# Editing a minibinder against a bacterial DUF3775 domain-containing protein

Target sequence: MRDELLPFLAENDPDARFLNAHFSTDPEETGAELDRRTARELQALAADLHPRSLHALAWRYRHGDDVPADHAKFKDLLAAAALLGNKPARQDLAHILERDLGLSGLGKRFPRNEDE

Starting minibinder: GKEEKKKLLKKLIKIFWKQVDEIVKSMEEEGEDSEEENEDALEKLIDLLLALAAMIVPGEDQEEISKAIKKAEQSGKLAEIMKILKLLEKKVD

Co-folded model of the target and the binder:
């Protein structure tokens, strides 16, 4: 058990809940039962607008991991995570828009330094 | 579905405008004395624009809005960014 999480779980800290959702804490729980519980916890956290959970759930819908694949939900949840400041989601969204629309430099206001 | 997306957007739109107002207020308070802070603020506004547009603009209009956002970003002018924000505000309803 991640005993370091217990004080934060008692305070309903969403980052602690996110981490805890991925740990097996019941020795009788199968891998499939854990996967379903993780998906339920991510959905609850996403409903509370937790940015990391929105990002993780978006990709579950992209691939159909313990939820039916749904590209529209993928895009909406990814955009929501990006709006709320999740940096990986902002990077993913910019990349997808550039790839899908054939644009470059989207979301970058200034030219890159040439020495990079 | 559409009802779930609408509920999500309702929750997010209040947060979105609060963030916009905070960023704009911070730029007005700093004035001209922090060019680095103003650049960071404009980048945050662009990130917010891209996220909202991805959520509310129909797929067939995504290329047009993305090009407009890129042009406003390249201008470096708050006024150009605010024009797009007001356009998106109308589309939320």
């Amino acid at each position: 058990m991640r005993d370091e999480l217990l004080p934060f779980l008692a305070e309903n800290d969403p980052d602690a809940r996110f981490l805890n959702a991925h740990f097996s804490t019941d020795p009788e729980e199968t891998g499939a039962e854990l996967d379903r519980r993780t998906a339920r916890e991510l959905q609850a956290l996403a409903a509370d607008l937790h940015p990391r959970s929105l990002h993780a759930l978006a990709w579950r819908y992209r691939h159909g991991d313990d939820v039916p694949a749904d590209h529209a939900k993928f895009k909406d949840l990814l955009a929501a995570a990006a709006l709320l400041g999740n940096k990986p989601a902002r990077q993913d969204l910019a990349h997808i828009l550039e790839r899908d629309l054939g644009l470059s430099g989207l979301g970058k206001r200034f030219p890159r330094n040439e020495d990079e | 579905g559409k009802e779930e997306k609408k509920k999500l957007l309702k929750k997010l739109i209040k947060i979105f405008w609060k963030q916009v107002d905070e960023i704009v207020k911070s730029m007005e308070e700093e004035g001209e004395d922090s060019e680095e802070e103003n650049e960071d603020a404009l980048e945050k506004l662009i990130d917010l624009l891209l996220a909202l547009a991805a959520m509310i603009v129909p797929g067939e209009d995504q290329e047009e809005i993305s090009k407009a956002i890129k042009k406003a970003e390249q201008s470096g002018k708050l006024a150009e960014i605010m024009k797009i924000l007001k356009l998106l505000e109308k589309k939320v309803d």

All structures and binding effects here are predicted by computer, and none is measured.

## L50F and E63D

With L50F and E63D, the modelled interaction gets much weaker. Binder Leu50, in helix 2, originally grazes target Leu93 and Leu97, while Glu63, in helix 3, brushes target Leu101. The mutant has no reliable pose, and such light contacts don't explain why. The starting design remains the incumbent, the best so far.

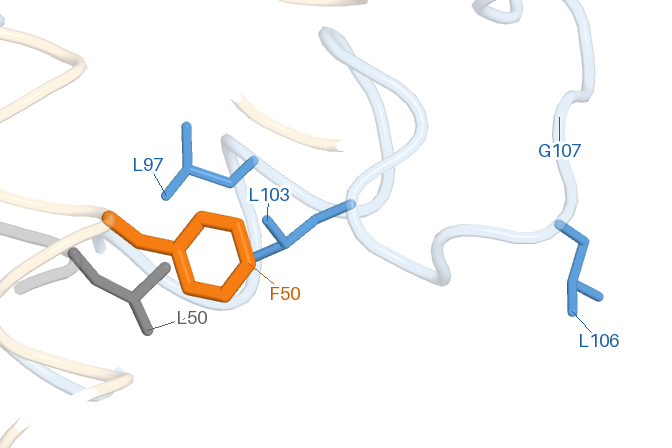
L50F near target Leu97, Leu103 and Leu106, with the old side chain gray, the new one orange and target residues blue. Throughout, dashed lines are the polar contacts of just the one model drawn; the text goes by what most predictions agree on, which may be fewer bonds.

## K5H and E63L

K5H plus E63L weakens the modelled interaction. Lys5, in binder helix 1, packs against target Asp76 and forms a salt bridge with it; the shorter, mostly neutral histidine hardly reaches it. Binder Glu4 also loses its salt bridge to target Lys73.

In exchange, Leu63 packs against target Leu101 and Leu103, and binder Gln19 gains a hydrogen bond to the backbone of target Leu83. The lost charge pairs may outweigh these gains. Neither edit is kept.

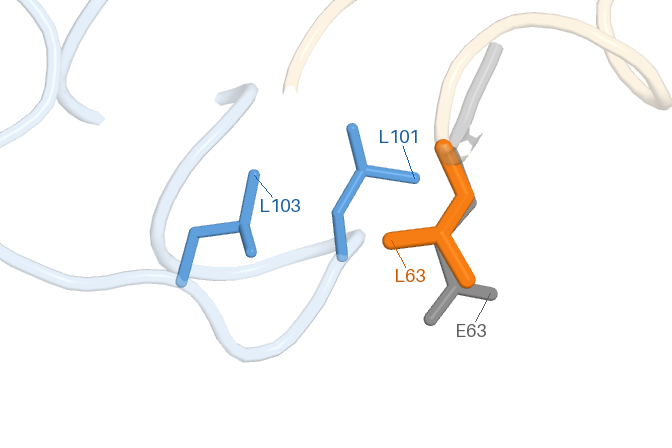
E63L beside target Leu101 and Leu103.

## L12H and E43I

Combining L12H with E43I leaves the modelled interaction far weaker, with no dependable pose. In the incumbent, helix 1's Leu12 nestles among target Leu49, Ala80, Leu83 and Leu84, whereas helix 2's Glu43 only skims target Arg109 and Phe110. A polar ring in that greasy patch is the likelier problem, though the edits aren't tested separately.

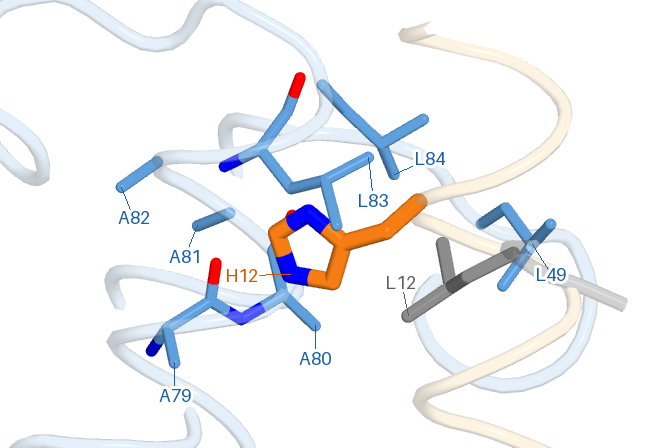
L12H laid onto the incumbent's pose, among target Leu49, Ala80, Leu83 and Leu84.

## E39P and L42V

E39P and L42V, both in binder helix 2, weaken the modelled interaction sharply, and its geometry becomes uncertain. Glu39 has only a glancing contact with target Arg109 and Phe110, and Leu42 has no consistent one. Proline and valine both suit helices less well than the residues they replace, so the damage could lie within the binder.

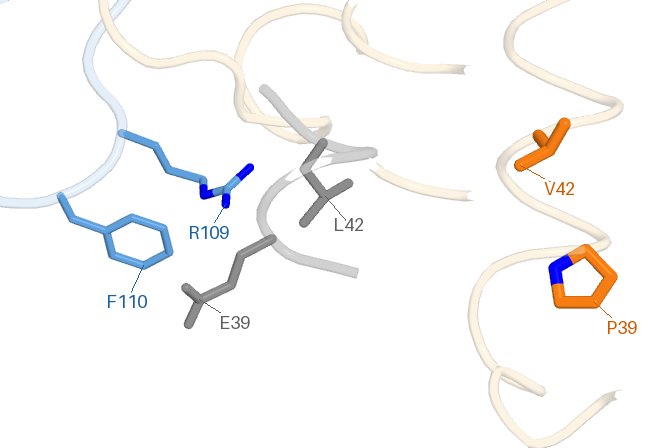
E39P and L42V laid onto the incumbent's pose, with target Arg109 and Phe110.

## E39D and Q62P

The mutant carrying E39D and Q62P has a much weaker modelled interaction and no trustworthy pose. Asp39 keeps the negative charge on a shorter side chain. Gln62, at the margin of target Leu97 and Leu101, gives way to a proline that might distort binder helix 3. Either edit could be responsible.

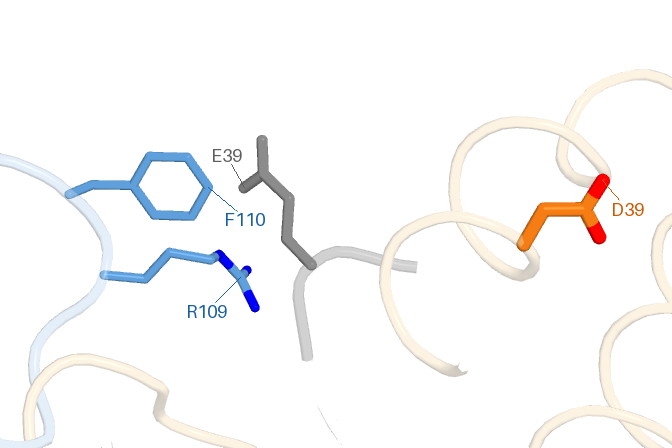
E39D laid onto the incumbent's pose, near target Arg109 and Phe110.

## L52T and E63F

After L52T and E63F, the modelled interaction is far weaker, and the binder cannot be placed with confidence. Leu52, in helix 2, has no lasting target contact, so a smaller, more polar threonine may upset the binder's own packing. Phe63 offers a hydrophobic ring where glutamate brushes target Leu101, but there is no evidence that it packs there.

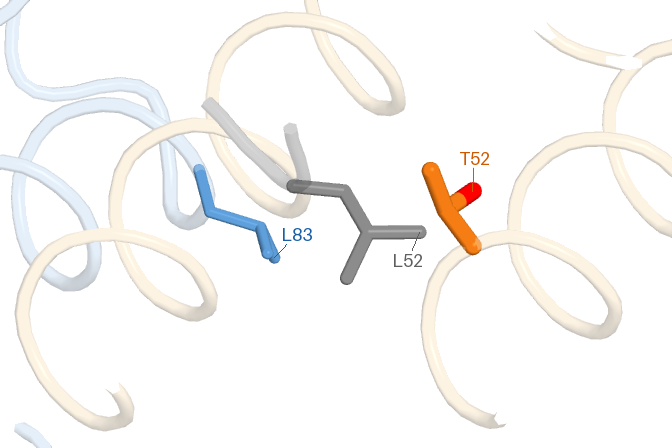
L52T laid onto the incumbent's pose, with target Leu83.

## K5Y and E43Y

Introducing K5Y and E43Y greatly weakens the modelled interaction, leaving no credible pose. Tyrosine cannot reproduce binder Lys5's salt bridge to target Asp76, and it removes Glu43's negative charge near target Arg109. Together with the K5H mutant, this suggests that position 5 needs its positive charge.

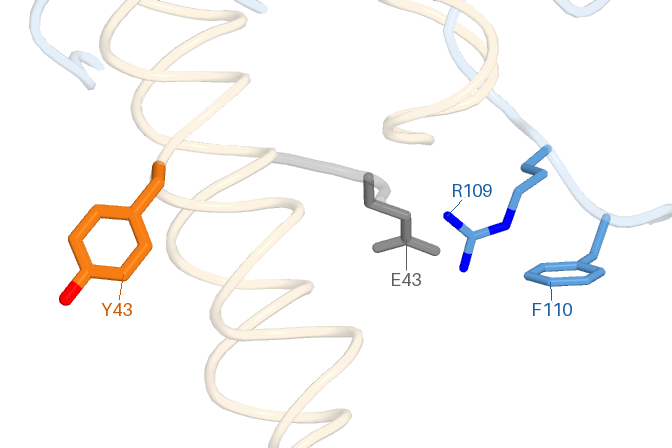
E43Y laid onto the incumbent's pose, beside target Arg109 and Phe110.

## L42I and E43D

L42I with E43D also makes the modelled interaction much weaker, with no settled pose. Both edits are chemically mild. In the incumbent, Leu42 doesn't consistently reach the target and Glu43 just grazes target Arg109 and Phe110, so the contacts leave this result unexplained.

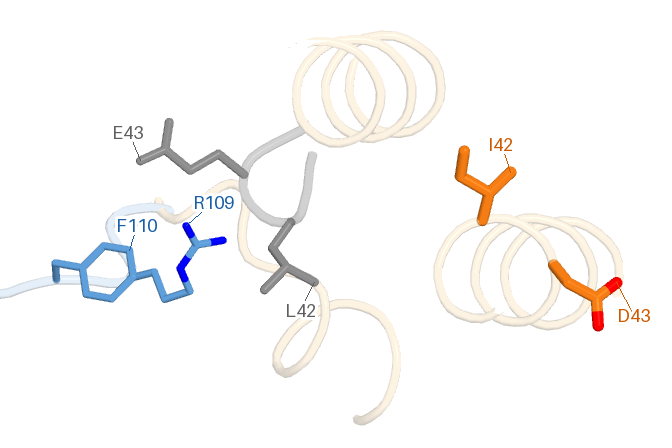
E43D and L42I laid onto the incumbent's pose, with target Arg109 and Phe110.

## K11R and E73A

With K11R and E73A, the modelled interaction gets stronger. In binder helix 1, Arg11 retains the lysine's hydrogen bond to the backbone of target Ala47 and adds packing against target Leu49. Arginine's long side chain and flat, hydrogen-donating tip suit that double job.

In helix 3, Glu73 lies against target Lys108 and Arg109, while Ala73 only brushes Arg109, so that contact appears dispensable. The gain belongs to the pair, and this mutant becomes the incumbent.

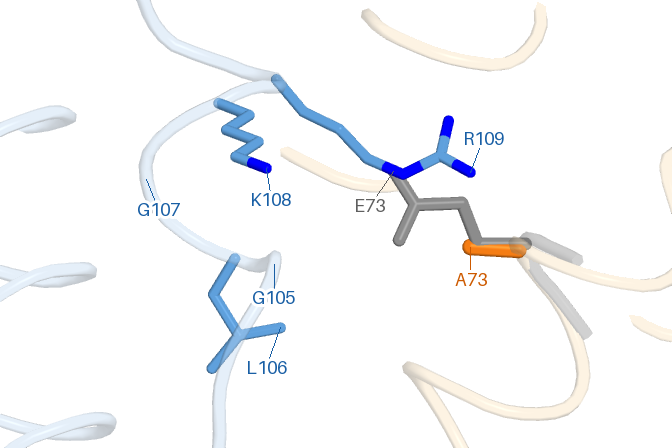
E73A beside the target stretch from Gly105 to Arg109.

## L12N and S66A

L12N and S66A produce a far weaker modelled interaction without a reliable pose. Ser66, in binder helix 3, only skirts target Leu97, Leu101 and Leu103. Asn12, however, puts a polar amide where leucine fills the hydrophobic patch around target Leu83. As with histidine, a poor chemical match there is the plausible cause.

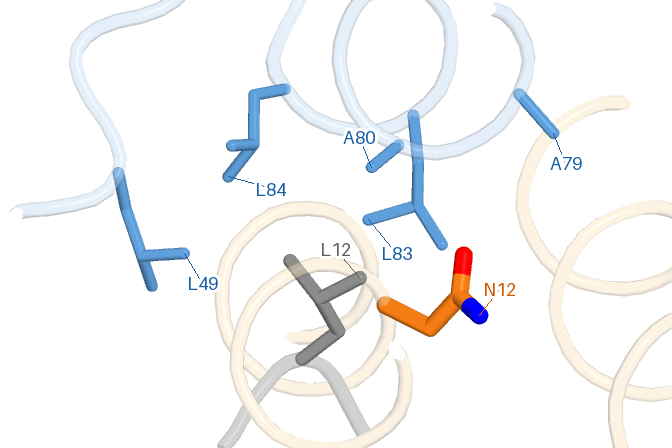
L12N laid onto the incumbent's pose, among target Leu49, Ala80, Leu83 and Leu84.

## I15L and E63A

The modelled interaction with I15L and E63A is much weaker. Ile15, in binder helix 1, rests against target Leu84, but Leu15 holds no consistent target contact. Ala63 likewise loses the glutamate's light touch on target Leu101. Isoleucine and leucine differ only in branching, so shape may matter here, although E63A clouds that reading.

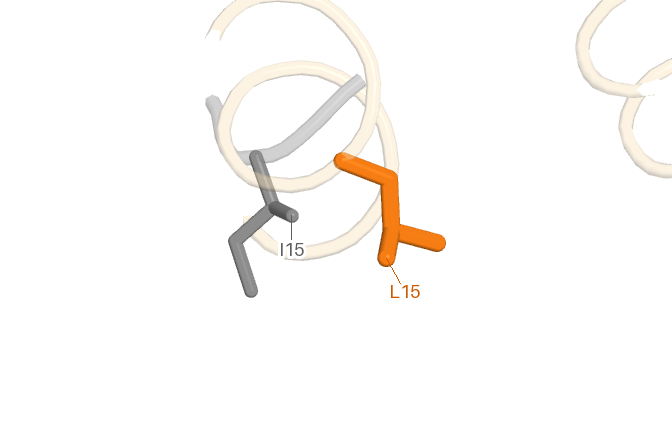
I15L, with the incumbent binder laid onto the mutant's pose.

## R11L and I46V

Pairing R11L with I46V weakens the modelled interaction greatly, and no convincing pose emerges. A leucine side chain cannot donate binder Arg11's hydrogen bond to the backbone of target Ala47, which may account for some of the loss. Ile46, in helix 2, has no regular target contact, but trimming it could affect the binder's fold.

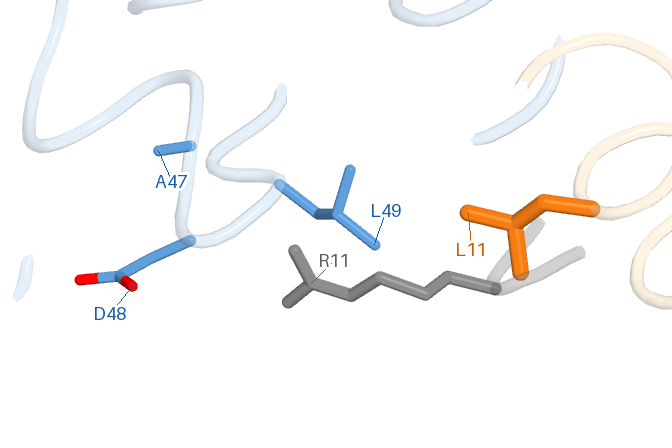
R11L beside target Ala47, Asp48 and Leu49.

## D47Y and A73Y

D47Y and A73Y leave the modelled interaction far weaker and the pose unresolved. Asp47, in binder helix 2, lies against target Arg90 and forms a salt bridge that neutral tyrosine cannot make. Tyr73 adds bulk where alanine just reaches target Arg109. Both lost charge and crowding are possible causes.

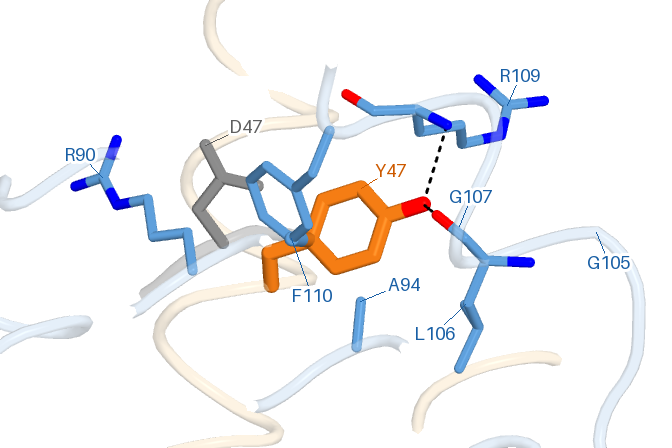
D47Y with target Arg90, Ala94, Leu106, Arg109 and Phe110.

## L8F and K70R

For L8F plus K70R, the modelled interaction is much weaker, with no dependable placement. Leu8, in binder helix 1, lightly touches target Leu49 and Ala80, and a phenyl ring may not fit there. Lys70, in helix 3, hydrogen-bonds to the backbone of target Ser104. Arginine could do so in principle, but with different geometry.

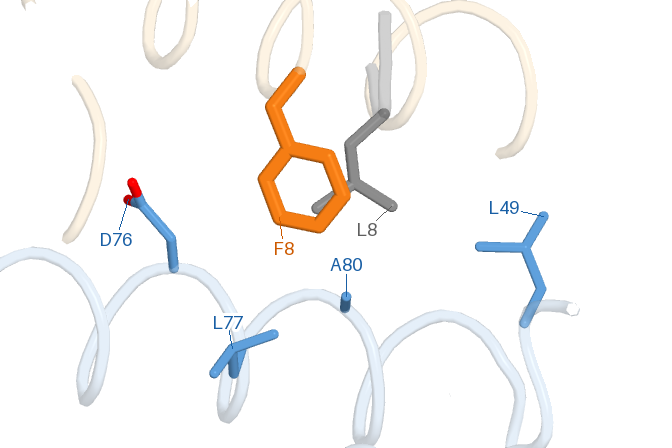
L8F near target Leu49, Asp76, Leu77 and Ala80.

## I46V and D47F

Together, I46V and D47F weaken the modelled interaction substantially. Val46, like isoleucine, makes no consistent target contact. Phe47 trades the salt bridge to target Arg90 for packing against Arg90, Leu93, Ala94 and Phe110.

The binder also shifts. Its Leu52 gains contact with target Leu83, but its Leu12, Ala51 and Ala54 stop packing against target Leu49, Ala82 and Leu93, respectively. The extra local packing seems to come at the expense of the wider fit.

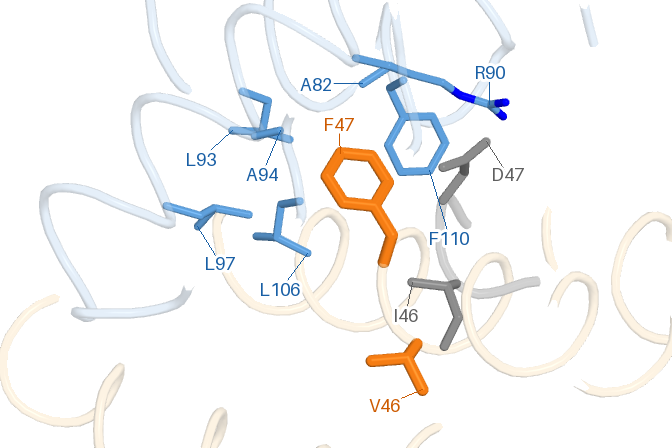
D47F and I46V with target Arg90, Leu93, Ala94 and Phe110.

## L8F and I46T

L8F combined with I46T gives a far weaker modelled interaction and no reliable pose. Phenylalanine again adds bulk by target Leu49 and Ala80, while threonine makes binder position 46 smaller and more polar. Both positions have fared badly before, though always alongside another edit, so the blame remains shared.

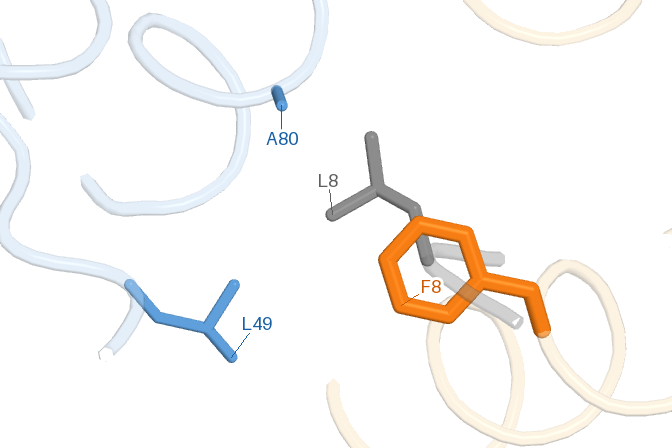
L8F laid onto the incumbent's pose, beside target Leu49 and Ala80.

## L50F and Q74E

With L50F and Q74E, the modelled interaction is essentially unchanged. In this incumbent, Leu50 packs against target Leu106, and Phe50 extends that contact to target Leu97. Position 74, in binder helix 3, has no lasting target contact either way.

The ring can evidently be accommodated, so the first mutant's loss may reflect E63D or the different background. Neither edit is carried forward.

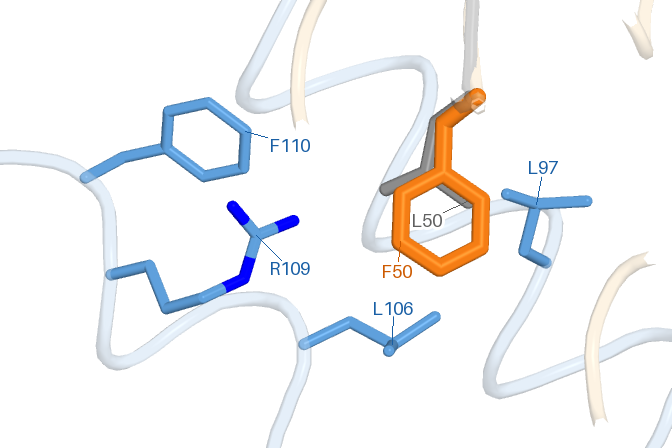
L50F among target Leu97, Leu106, Arg109 and Phe110.

## K44E and Q74K

K44E and Q74K strengthen the modelled interaction. Lys44, in binder helix 2, has no consistent target contact, whereas Glu44 forms a salt bridge with target Arg90. Binder Asp47 also gains one with target Arg109.

Lys74 still doesn't engage the target steadily. Better charge matching with the arginines is therefore the natural inference, although K44E isn't tested alone. Both edits enter the incumbent.

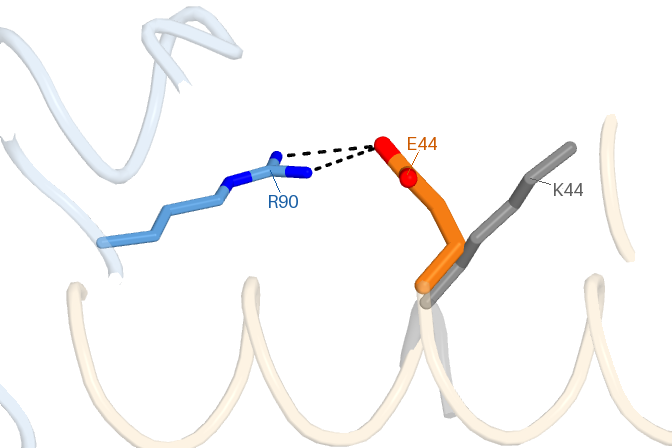
K44E beside target Arg90.

## D47F and L50A

D47F with L50A makes the modelled interaction much weaker. Phe47 gives up the salt bridges to target Arg90 and Arg109 and packs against Arg90, Leu93, Ala94, Leu97, Leu106 and Phe110. Binder position 50 goes from grazing target Leu93, Leu97 and Leu106 to grazing Leu97, Leu101 and Leu103.

The binder moves again. Its Glu43 pairs with target Arg109, and its Leu52 and Met55 pack against target Leu83 and Asp76. Yet binder Leu12, Ala51 and Ala54 lose the same contacts as in the previous D47F mutant, which points to that shared edit.

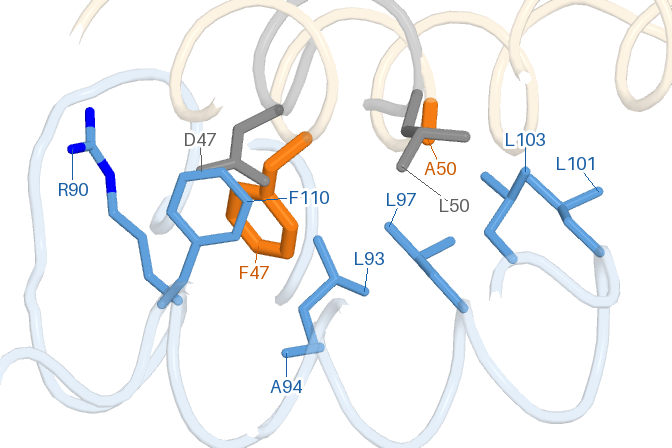
D47F and L50A, with the incumbent laid onto the mutant's pose, near target Arg90, Leu93, Leu97 and Phe110.

## The resulting design

The best design carries K11R, K44E, E73A and Q74K. Its modelled interaction is far stronger than the starting design's, and its interface is confidently predicted.

Final sequence: GKEEKKKLLKRLIKIFWKQVDEIVKSMEEEGEDSEEENEDALEELIDLLLALAAMIVPGEDQEEISKAIKKAAKSGKLAEIMKILKLLEKKVD

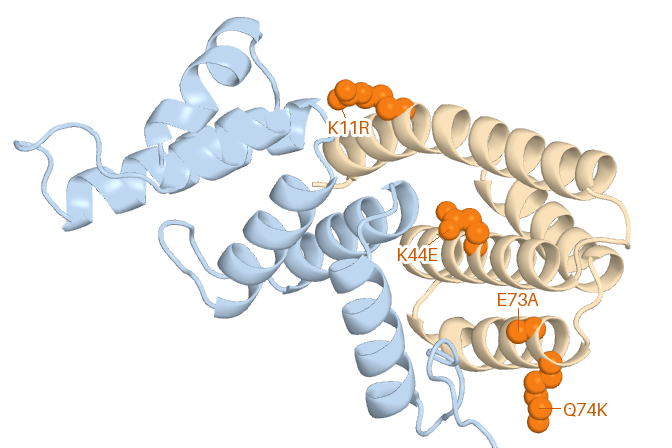
The final complex, with the target pale blue, the binder pale orange and side chains that differ from the start as orange spheres.

## What this target wants from a binder

The predictions favor a hydrophobic center built around target Leu83. Binder Leu12, Phe16, Leu48 and Ala51 pack against it, with Ile15 on target Leu84, Met55 on Ala79 and Ala54 on Leu93. Several of these binder positions are never edited, so their importance is inferred from the structure.

Around that center, they favor matched charges: binder Lys5 for target Asp76, acidic residues at 44 and 47 for target Arg90, and Asp47 for Arg109 too. Long hydrogen-bond donors suit the target's backbone, with binder Arg11 at Ala47 and Lys70 at Ser104. Binder Lys67 adds packing on target Leu103.

Since every mutant carries two edits, the cautions are provisional. The predictions argue against polar residues at binder position 12, uncharged ones at 5, aromatic rings at 8 or 47, smaller side chains at 46, and prolines within the helices. They also favor keeping Glu63, for reasons its faint contact doesn't reveal.